A proline, the first of two in a row, sat where a loop ran into a strand on our target, a putative enzyme from Microbacterium. That loop, the strands and the nearby helices made up the site for a series of nanobody variants.

Here is the target: MAVASIVRFTFRPEVRDEIPALVDDMLRATRAFAGLERLDILLDDSDPDTWTLYEIWTDRASEDAYRAFRATPEGAIPRLGEVLAAPPILENFVIRD

And here is the starting binder: QVQLVESGGGVVQPGRSLRLSCAASGFTLSYFIMGWYRQAPGKQRELVASINPFDGSTNYADSVKGRFTISRDNSKNTMYLQMNSLKPEDTAVYYCARAFFVSTGGSGAYIYWGQGTQVTVSS

Predicted complex (target, then binder):
């Protein structure tokens, strides 16, 4: 059963110009990851430093595999931790028909 | 490469103190939620203490409140757990941990773990 997740990043304003390229680079692996069905980037109209990802995964196991990949040295994005102003928020959902 | 190395464990008598250290390399510790977990024989791993990198807020398990203090030294990229008034119930392997997300749950796949250090409290 497909599941949804919302990921919210709050970036430091001092590095705002770097963020679009960093996110595009990060999402290259994400968009190619097995089980990702949809990914939308939602930009806050009133806060240019808040980026929200709306994600749909084939199942929870697929999302868990992706998150586990990012926790390995190969999948990690060291620069991402350096540009954040706060810990990212992850919320997991089941999808109701 | 990302590493977390715990040290400072040992065998102590009840009522004594220990200070655990967690040396981080390959990342800047002050950008992450850092925490200490412990696992006693036959039990699940449980959160002991955590510190939020951005507002400095801390969270403690009820069983250790008032006895344990989490802290960090950003210049040494190291986190600490000061454990006072130790009890036999505190006997466990202690792990430092790095969490990236604030999340409502999930598996341990979202947490990066150290190797652990043994703490034994016995008379």
């Amino acid at each position: 059963m497909a599941v949804a997740s919302i990921v919210r990043f709050t970036f430091r304003p001092e590095v705002r110009d770097e963020i679009p390229a960093l996110v595009d680079d990060m999402l290259r692996a994400t968009r190619a990851f097995a089980g990702l069905e949809r990914l939308d980037i939602l930009l806050d109209d009133s806060d240019p430093d808040t980026w929200t990802l709306y994600e749909i995964w084939t199942d929870r196991a697929s999302e868990d595999a992706y998150r586990a990949f990012r926790a390995t040295p190969e999948g990690a994005i060291p620069r991402l931790g350096e540009v954040l102003a706060a810990p990212p928020i992850l919320e997991n959902f089941v999808i109701r028909d | 490469q990302v590493q977390l190395v715990e040290s400072g464990g040992g065998v102590v008598q009840p009522g004594r103190s220990l200070r655990l250290s967690c040396a981080a390399s390959g990342f800047t510790l002050s950008y992450f939620i850092m925490g200490w977990y412990r696992q006693a024989p036959g039990k699940q791993r449980e959160l002991v203490a955590s510190i939020n990198p951005f507002d400095g807020s801390t969270n403690y398990a009820d069983s250790v409140k008032g006895r344990f203090t989490i802290s960090r030294d950003n210049s040494k990229n190291t986190m600490y757990l000061q454990m006072n008034s130790l009890k036999p119930e505190d006997t466990a392997v202690y792990y430092c941990a790095r969490a990236f997300f604030v999340s409502t749950g999930g598996s341990g796949a979202y947490i990066y773990w150290g190797q652990g250090t043994q703490v034994t409290v016995s008379s």

Every structure was computed and every verdict on binding was a prediction from a modelled interface, so nothing was measured. Residues are numbered sequentially along each chain, without an antibody scheme, and all substitutions were in the binder.

The first mutant combined Thr104Arg and Tyr110Asn in CDR3, and it was predicted to bind far more tightly than the start. The start had no reliable placement on the target. Now Arg104 formed a salt bridge with the target's Glu91 and backbone hydrogen bonds with its Leu90 and Asn92, while Asn110 only grazed its Arg67 and Leu90. The charge pair was a plausible anchor, though the substitutions came together. This became the working design.

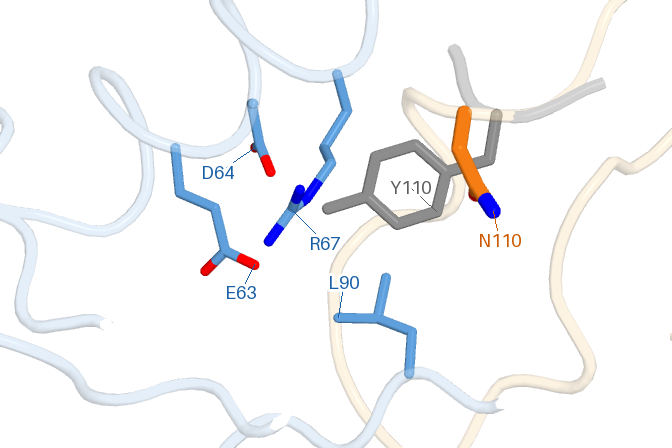
Tyr110Asn is shown with the old side chain gray, the new one orange, and target Glu63, Asp64, Arg67 and Leu90 blue. These views use one predicted model apiece and draw its polar contacts as dashes; only those that persist from model to model count as bonds in the text.

Gly108Trp, also in CDR3, left the nanobody a stronger predicted binder and was kept. Neither residue touched the target steadily, so direct contacts did not explain the gain. The binder shifted, bringing its Tyr31 against target Ala76 and Pro78 and its Phe32 against target Ala71, while giving up some contacts with target Ala85, Pro87 and Leu90.

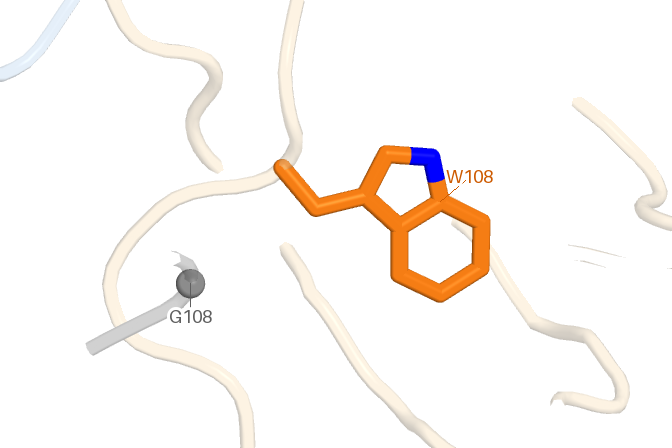
Gly108Trp is shown with the old binder laid onto the new pose and no target residue near enough to draw.

In terms of predicted binding, Phe27Asp in CDR1 with Phe101Met in CDR3 made the mutant far inferior to the working design. Phe27 had rested on target Ala71, and Phe101 on target Val7, Arg67, Pro88 and Leu90. In a shifted pose, Asp27 found no steady partner and Met101 made only backbone hydrogen bonds, to target Pro88 and Leu90. Losing either ring could have been responsible.

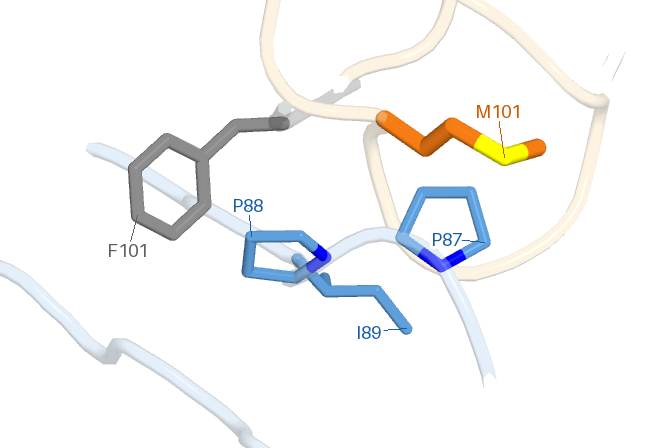
Phe101Met appears with target Pro87, Pro88 and Ile89, the old binder laid onto the new pose.

Next came Phe101Glu with Arg104Lys: a far worse binder, by prediction. The mutant could not be placed with confidence. Lysine kept the positive charge that had paired with target Glu91, whereas glutamate put a charge where a ring had met largely nonpolar surface. I would suspect the glutamate, but the pair did not isolate it.

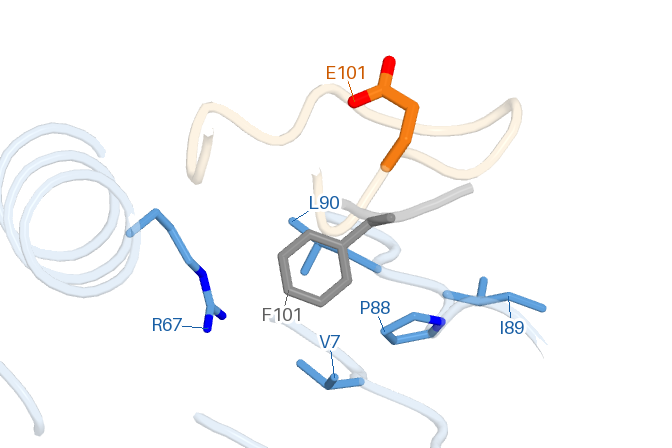
Phe101Glu appears among target Val7, Arg67, Pro88, Ile89 and Leu90.

The mutant carrying Phe100Gln and Gly106Tyr in CDR3 behaved in the model as a badly compromised binder. Phe100 had lain against target Leu80 and Pro88, Gly106 had made no steady contact, and now no dependable pose emerged. The contacts could not tell us which substitution was at fault.

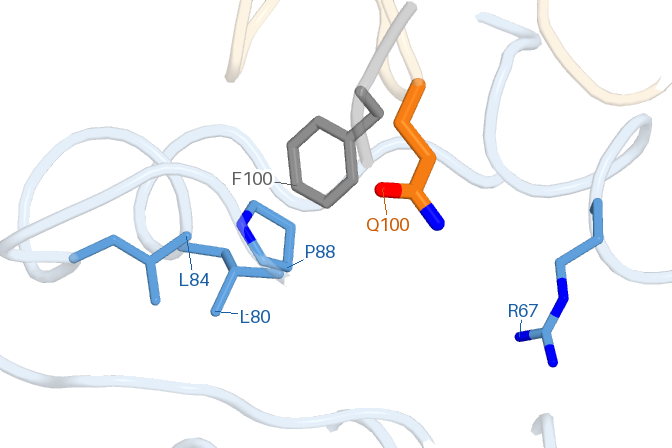
Phe100Gln appears with target Arg67, Leu80, Leu84 and Pro88.

The model said Phe100Asp alone strengthened the interface, and it joined the working design. Aspartate gave up the packing on target Leu80 and merely brushed Pro88, so the ring was evidently dispensable. The binder's Tyr31 moved from target Ala76 and Pro78 to Gly81 and Glu82, and its Val2 replaced its Phe32 on target Ala71. The gain may have come from that resettling.

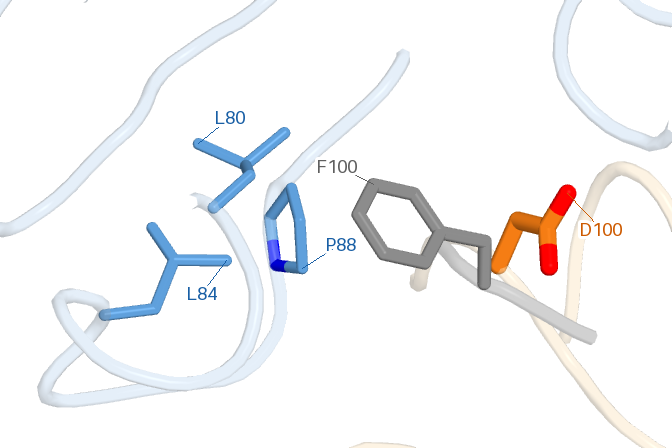
Phe100Asp appears with target Leu80, Leu84 and Pro88.

Val102Ile in CDR3 was evaluated next, and the mutant was predicted to bind about as tightly as the working design. Both residues leaned on target Pro87 and made backbone hydrogen bonds with target Pro88 and Leu90, much as neighboring strands do. The extra carbon added no new partner, and valine stayed.

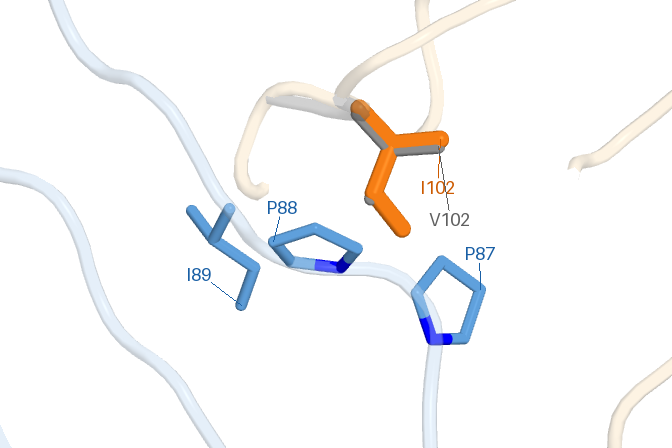
Val102Ile appears beside target Pro87, Pro88 and Ile89.

Phe101Met, now on its own, left the nanobody a much weaker predicted binder. Methionine still reached target Pro88 and Leu90 and picked up Val7, but it lost Arg67 and Ile89, and the binder's Val2 left target Ala71. A flexible chain was probably a poor stand-in for a flat ring lying against arginine and proline.

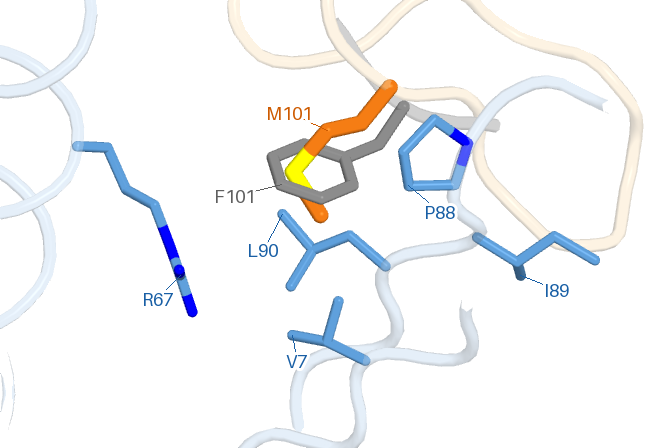
Phe101Met appears among target Val7, Arg67, Pro88, Ile89 and Leu90.

As for binding the target, Tyr31Asp in CDR1 with Asn110Tyr was expected to make the mutant superior to the working design, and both were carried forward. Where Asn110 had skimmed target Arg67, the restored tyrosine packed against target Asp64, Arg67 and Leu90 and hydrogen bonded to Asp64. Asp31 kept target Gly81 but lost Glu82, and the binder's Phe101 lost target Ile89. The contacts pointed toward the tyrosine, although this pair could not settle the credit.

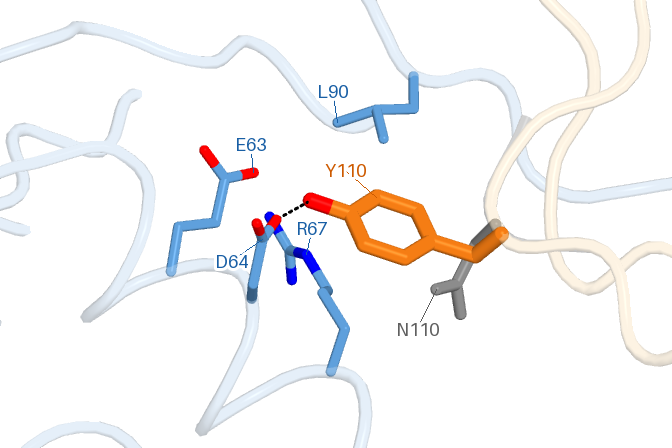
Asn110Tyr appears with target Glu63, Asp64, Arg67 and Leu90.

Then Val102Leu: a far worse binder in the computation. Valine's hold on target Pro87, Pro88 and Leu90 gave way to an uncertain placement. Since isoleucine, which is the same size as leucine, had been tolerated, shape was the likelier cause. Valine and isoleucine both branch at the beta carbon, which favors the extended backbone used in strand pairing.

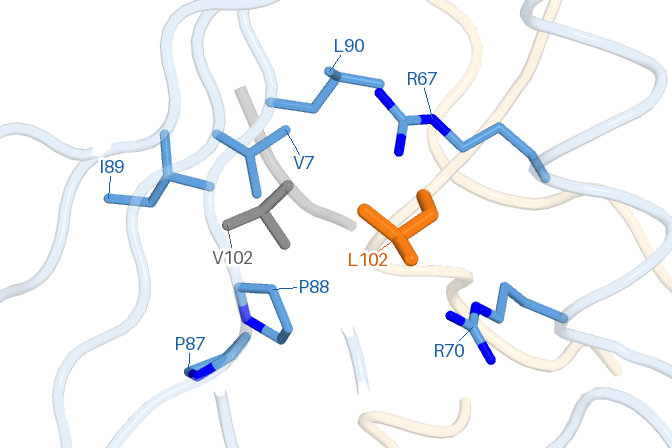
Val102Leu is laid onto the earlier pose, near target Arg67, Pro87, Pro88, Ile89 and Leu90.

The Tyr110Phe mutant behaved as a severely compromised binder in the model. Its ring still lay against target Asp64, Arg67 and Leu90, but the hydrogen bond to Asp64 was gone. With only a hydroxyl removed, this was good evidence that the bond to that helix carboxylate mattered in this design.

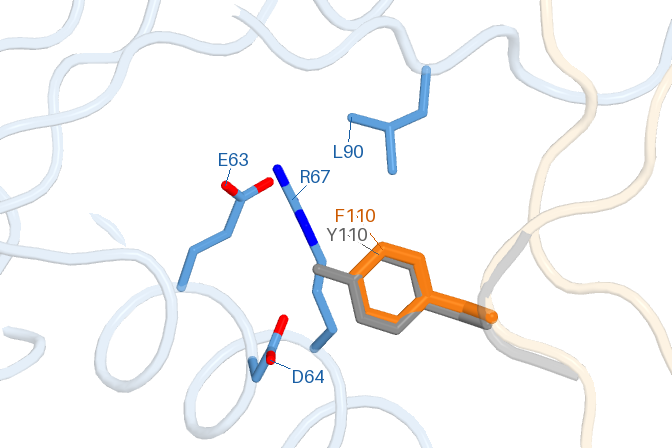
Tyr110Phe appears with target Glu63, Asp64, Arg67 and Leu90.

According to the model, Phe54Thr in CDR2 with Phe101Glu greatly weakened the interface. Phe54 had covered the target loop from Leu84 to Pro87, and Phe101 had met target Arg67, Pro88 and Leu90. With both rings replaced by polar groups, no credible pose remained, and their shares of the loss could not be separated.

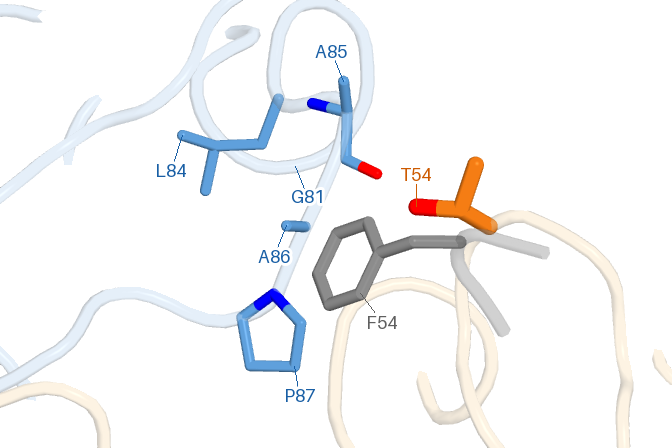
Phe54Thr is laid onto the earlier pose, near target Gly81, Leu84, Ala85, Ala86 and Pro87.

When Ile33Val in CDR1 was evaluated, its computed binding roughly matched that of the working design. The shorter side chain still reached target Pro87, suggesting that the missing carbon contributed little. Isoleucine was retained.

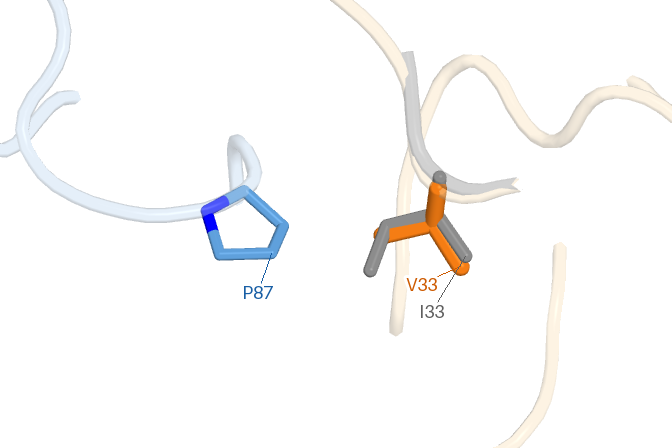
Ile33Val appears beside target Pro87.

Arg104Trp left the nanobody a far weaker predicted binder. Arginine had both packed against target Glu91 and paired with its charge, while the tryptophan mutant had no trustworthy placement. Neutral bulk apparently could not replace a positive charge beside this acidic strand residue.

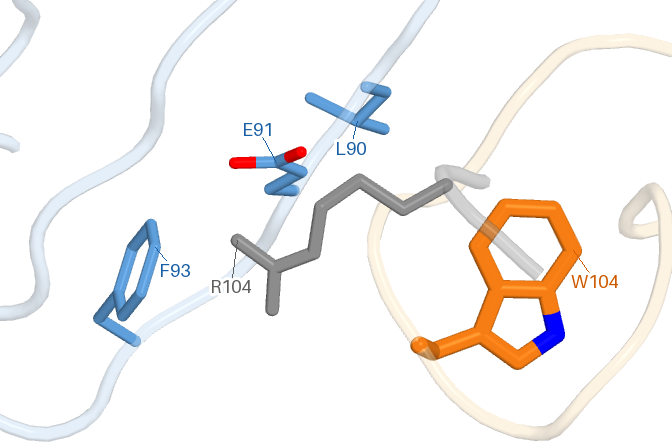
Arg104Trp is laid onto the earlier pose, near target Leu90, Glu91 and Phe93.

In modelled binding, Asp31Thr with Arg104Tyr made the mutant far inferior to the working design. Asp31 had touched target Gly81 and Arg104 had paired with target Glu91, but now the pose was unresolved. That fitted a need for charge at binder position 104, although the threonine may also have contributed.

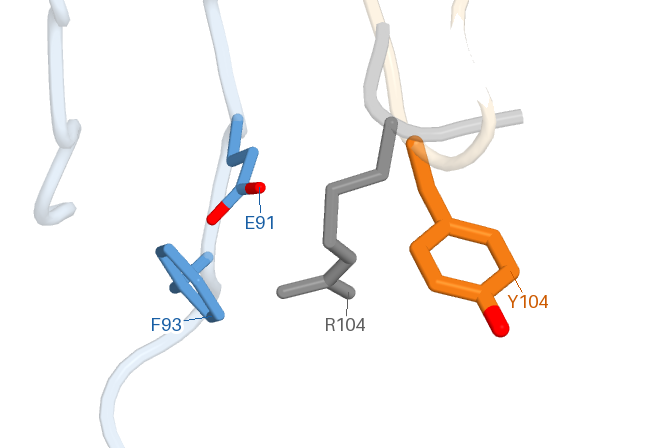
Arg104Tyr is laid onto the earlier pose, near target Glu91 and Phe93.

Ile33Thr with Ser107Leu in CDR3 followed: a much worse predicted binder. Ile33 had rested on target Pro87, Ser107 had no lasting partner, and the mutant found no convincing fit. Since valine had served at position 33, threonine's polarity may have hurt, or the leucine may have disturbed CDR3.

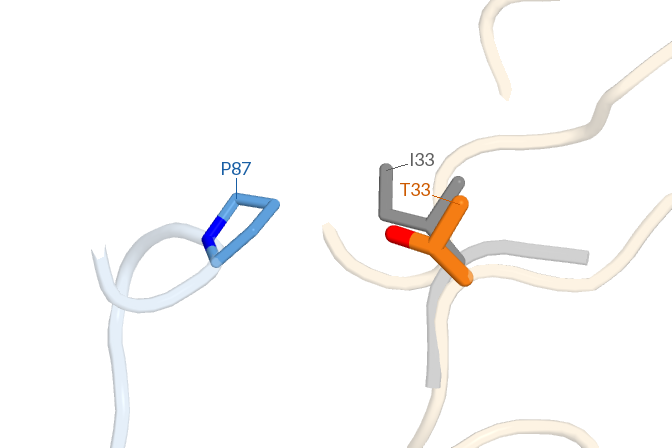
Ile33Thr appears beside target Pro87.

The mutant with Phe54Leu and Tyr110Ala behaved, in prediction, as a heavily compromised binder. It lacked both the ring over the target's Leu84 to Pro87 loop and the tyrosine bonded to target Asp64, and it could not be positioned reliably. Given the cost of removing that hydroxyl alone, this said little about leucine at position 54.

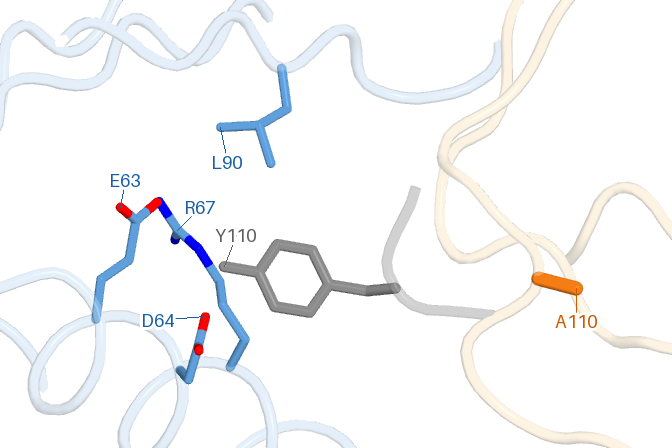
Tyr110Ala is laid onto the earlier pose, near target Glu63, Asp64, Arg67 and Leu90.

The model said Asn52Leu in CDR2 weakened the interface. Asparagine had sat against target Pro87, whereas leucine hardly reached it, and the binder's Val102 lost its packing there too. More hydrophobicity did not help, perhaps because leucine fitted poorly among the side chains surrounding the proline.

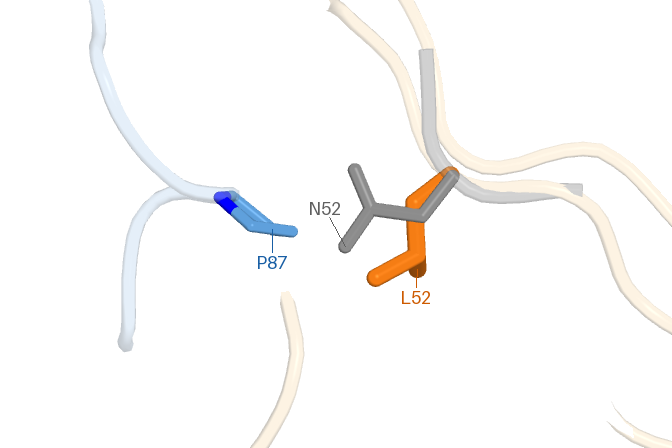
Asn52Leu appears beside target Pro87.

Phe54Thr was evaluated by itself, and the mutant was predicted to bind far more loosely than the working design. Threonine touched target Ala85 and hydrogen bonded to its backbone, but abandoned target Leu84, Ala86 and Pro87. The new bond seemingly could not repay the loss of broad aromatic cover.

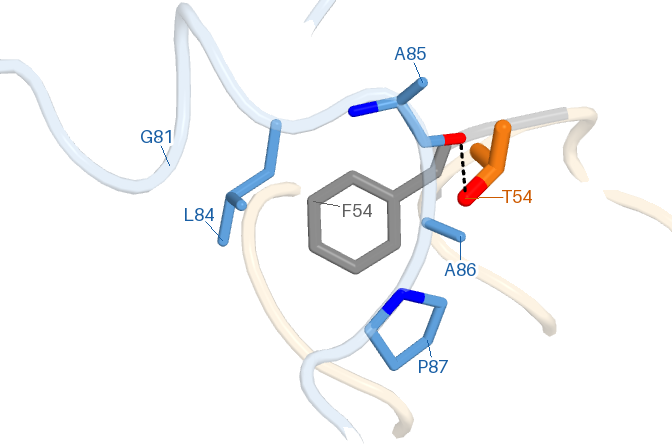
Phe54Thr appears with target Gly81, Leu84, Ala85, Ala86 and Pro87.

The best design overall therefore carried Tyr31Asp, Phe100Asp, Thr104Arg and Gly108Trp, with Tyr110 back as it began, and it was predicted to bind far better than the start.

Here is its sequence: QVQLVESGGGVVQPGRSLRLSCAASGFTLSDFIMGWYRQAPGKQRELVASINPFDGSTNYADSVKGRFTISRDNSKNTMYLQMNSLKPEDTAVYYCARADFVSRGGSWAYIYWGQGTQVTVSS

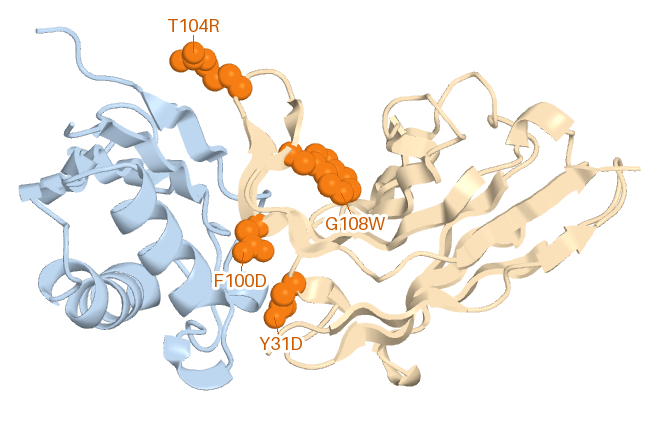
The whole final complex is shown with the target pale blue, the binder pale orange, and side chains that differ from the start as orange spheres.

So what did this target want? Around its Pro87, the predictions favored a binder with a broad aromatic ring at 54, isoleucine or valine at 33, and asparagine over leucine at 52. They favored a beta-branched, nonpolar residue at 102, its backbone paired with target Pro88 and Leu90, flanked by phenylalanine at 101 and by arginine at 104 to meet target Glu91. On the helical side, they favored tyrosine at 110, its hydroxyl bonded to target Asp64. The binder's Asp31 and Tyr112 touched target Gly81 and Ala71, respectively, but neither was tested alone, while its Asp100 and Trp108 seemed to help indirectly. The predictions argued against trading the rings at 54 and 101 for smaller or polar groups, putting leucine at 102, replacing the charge at 104 with an aromatic ring, or stripping the hydroxyl from 110.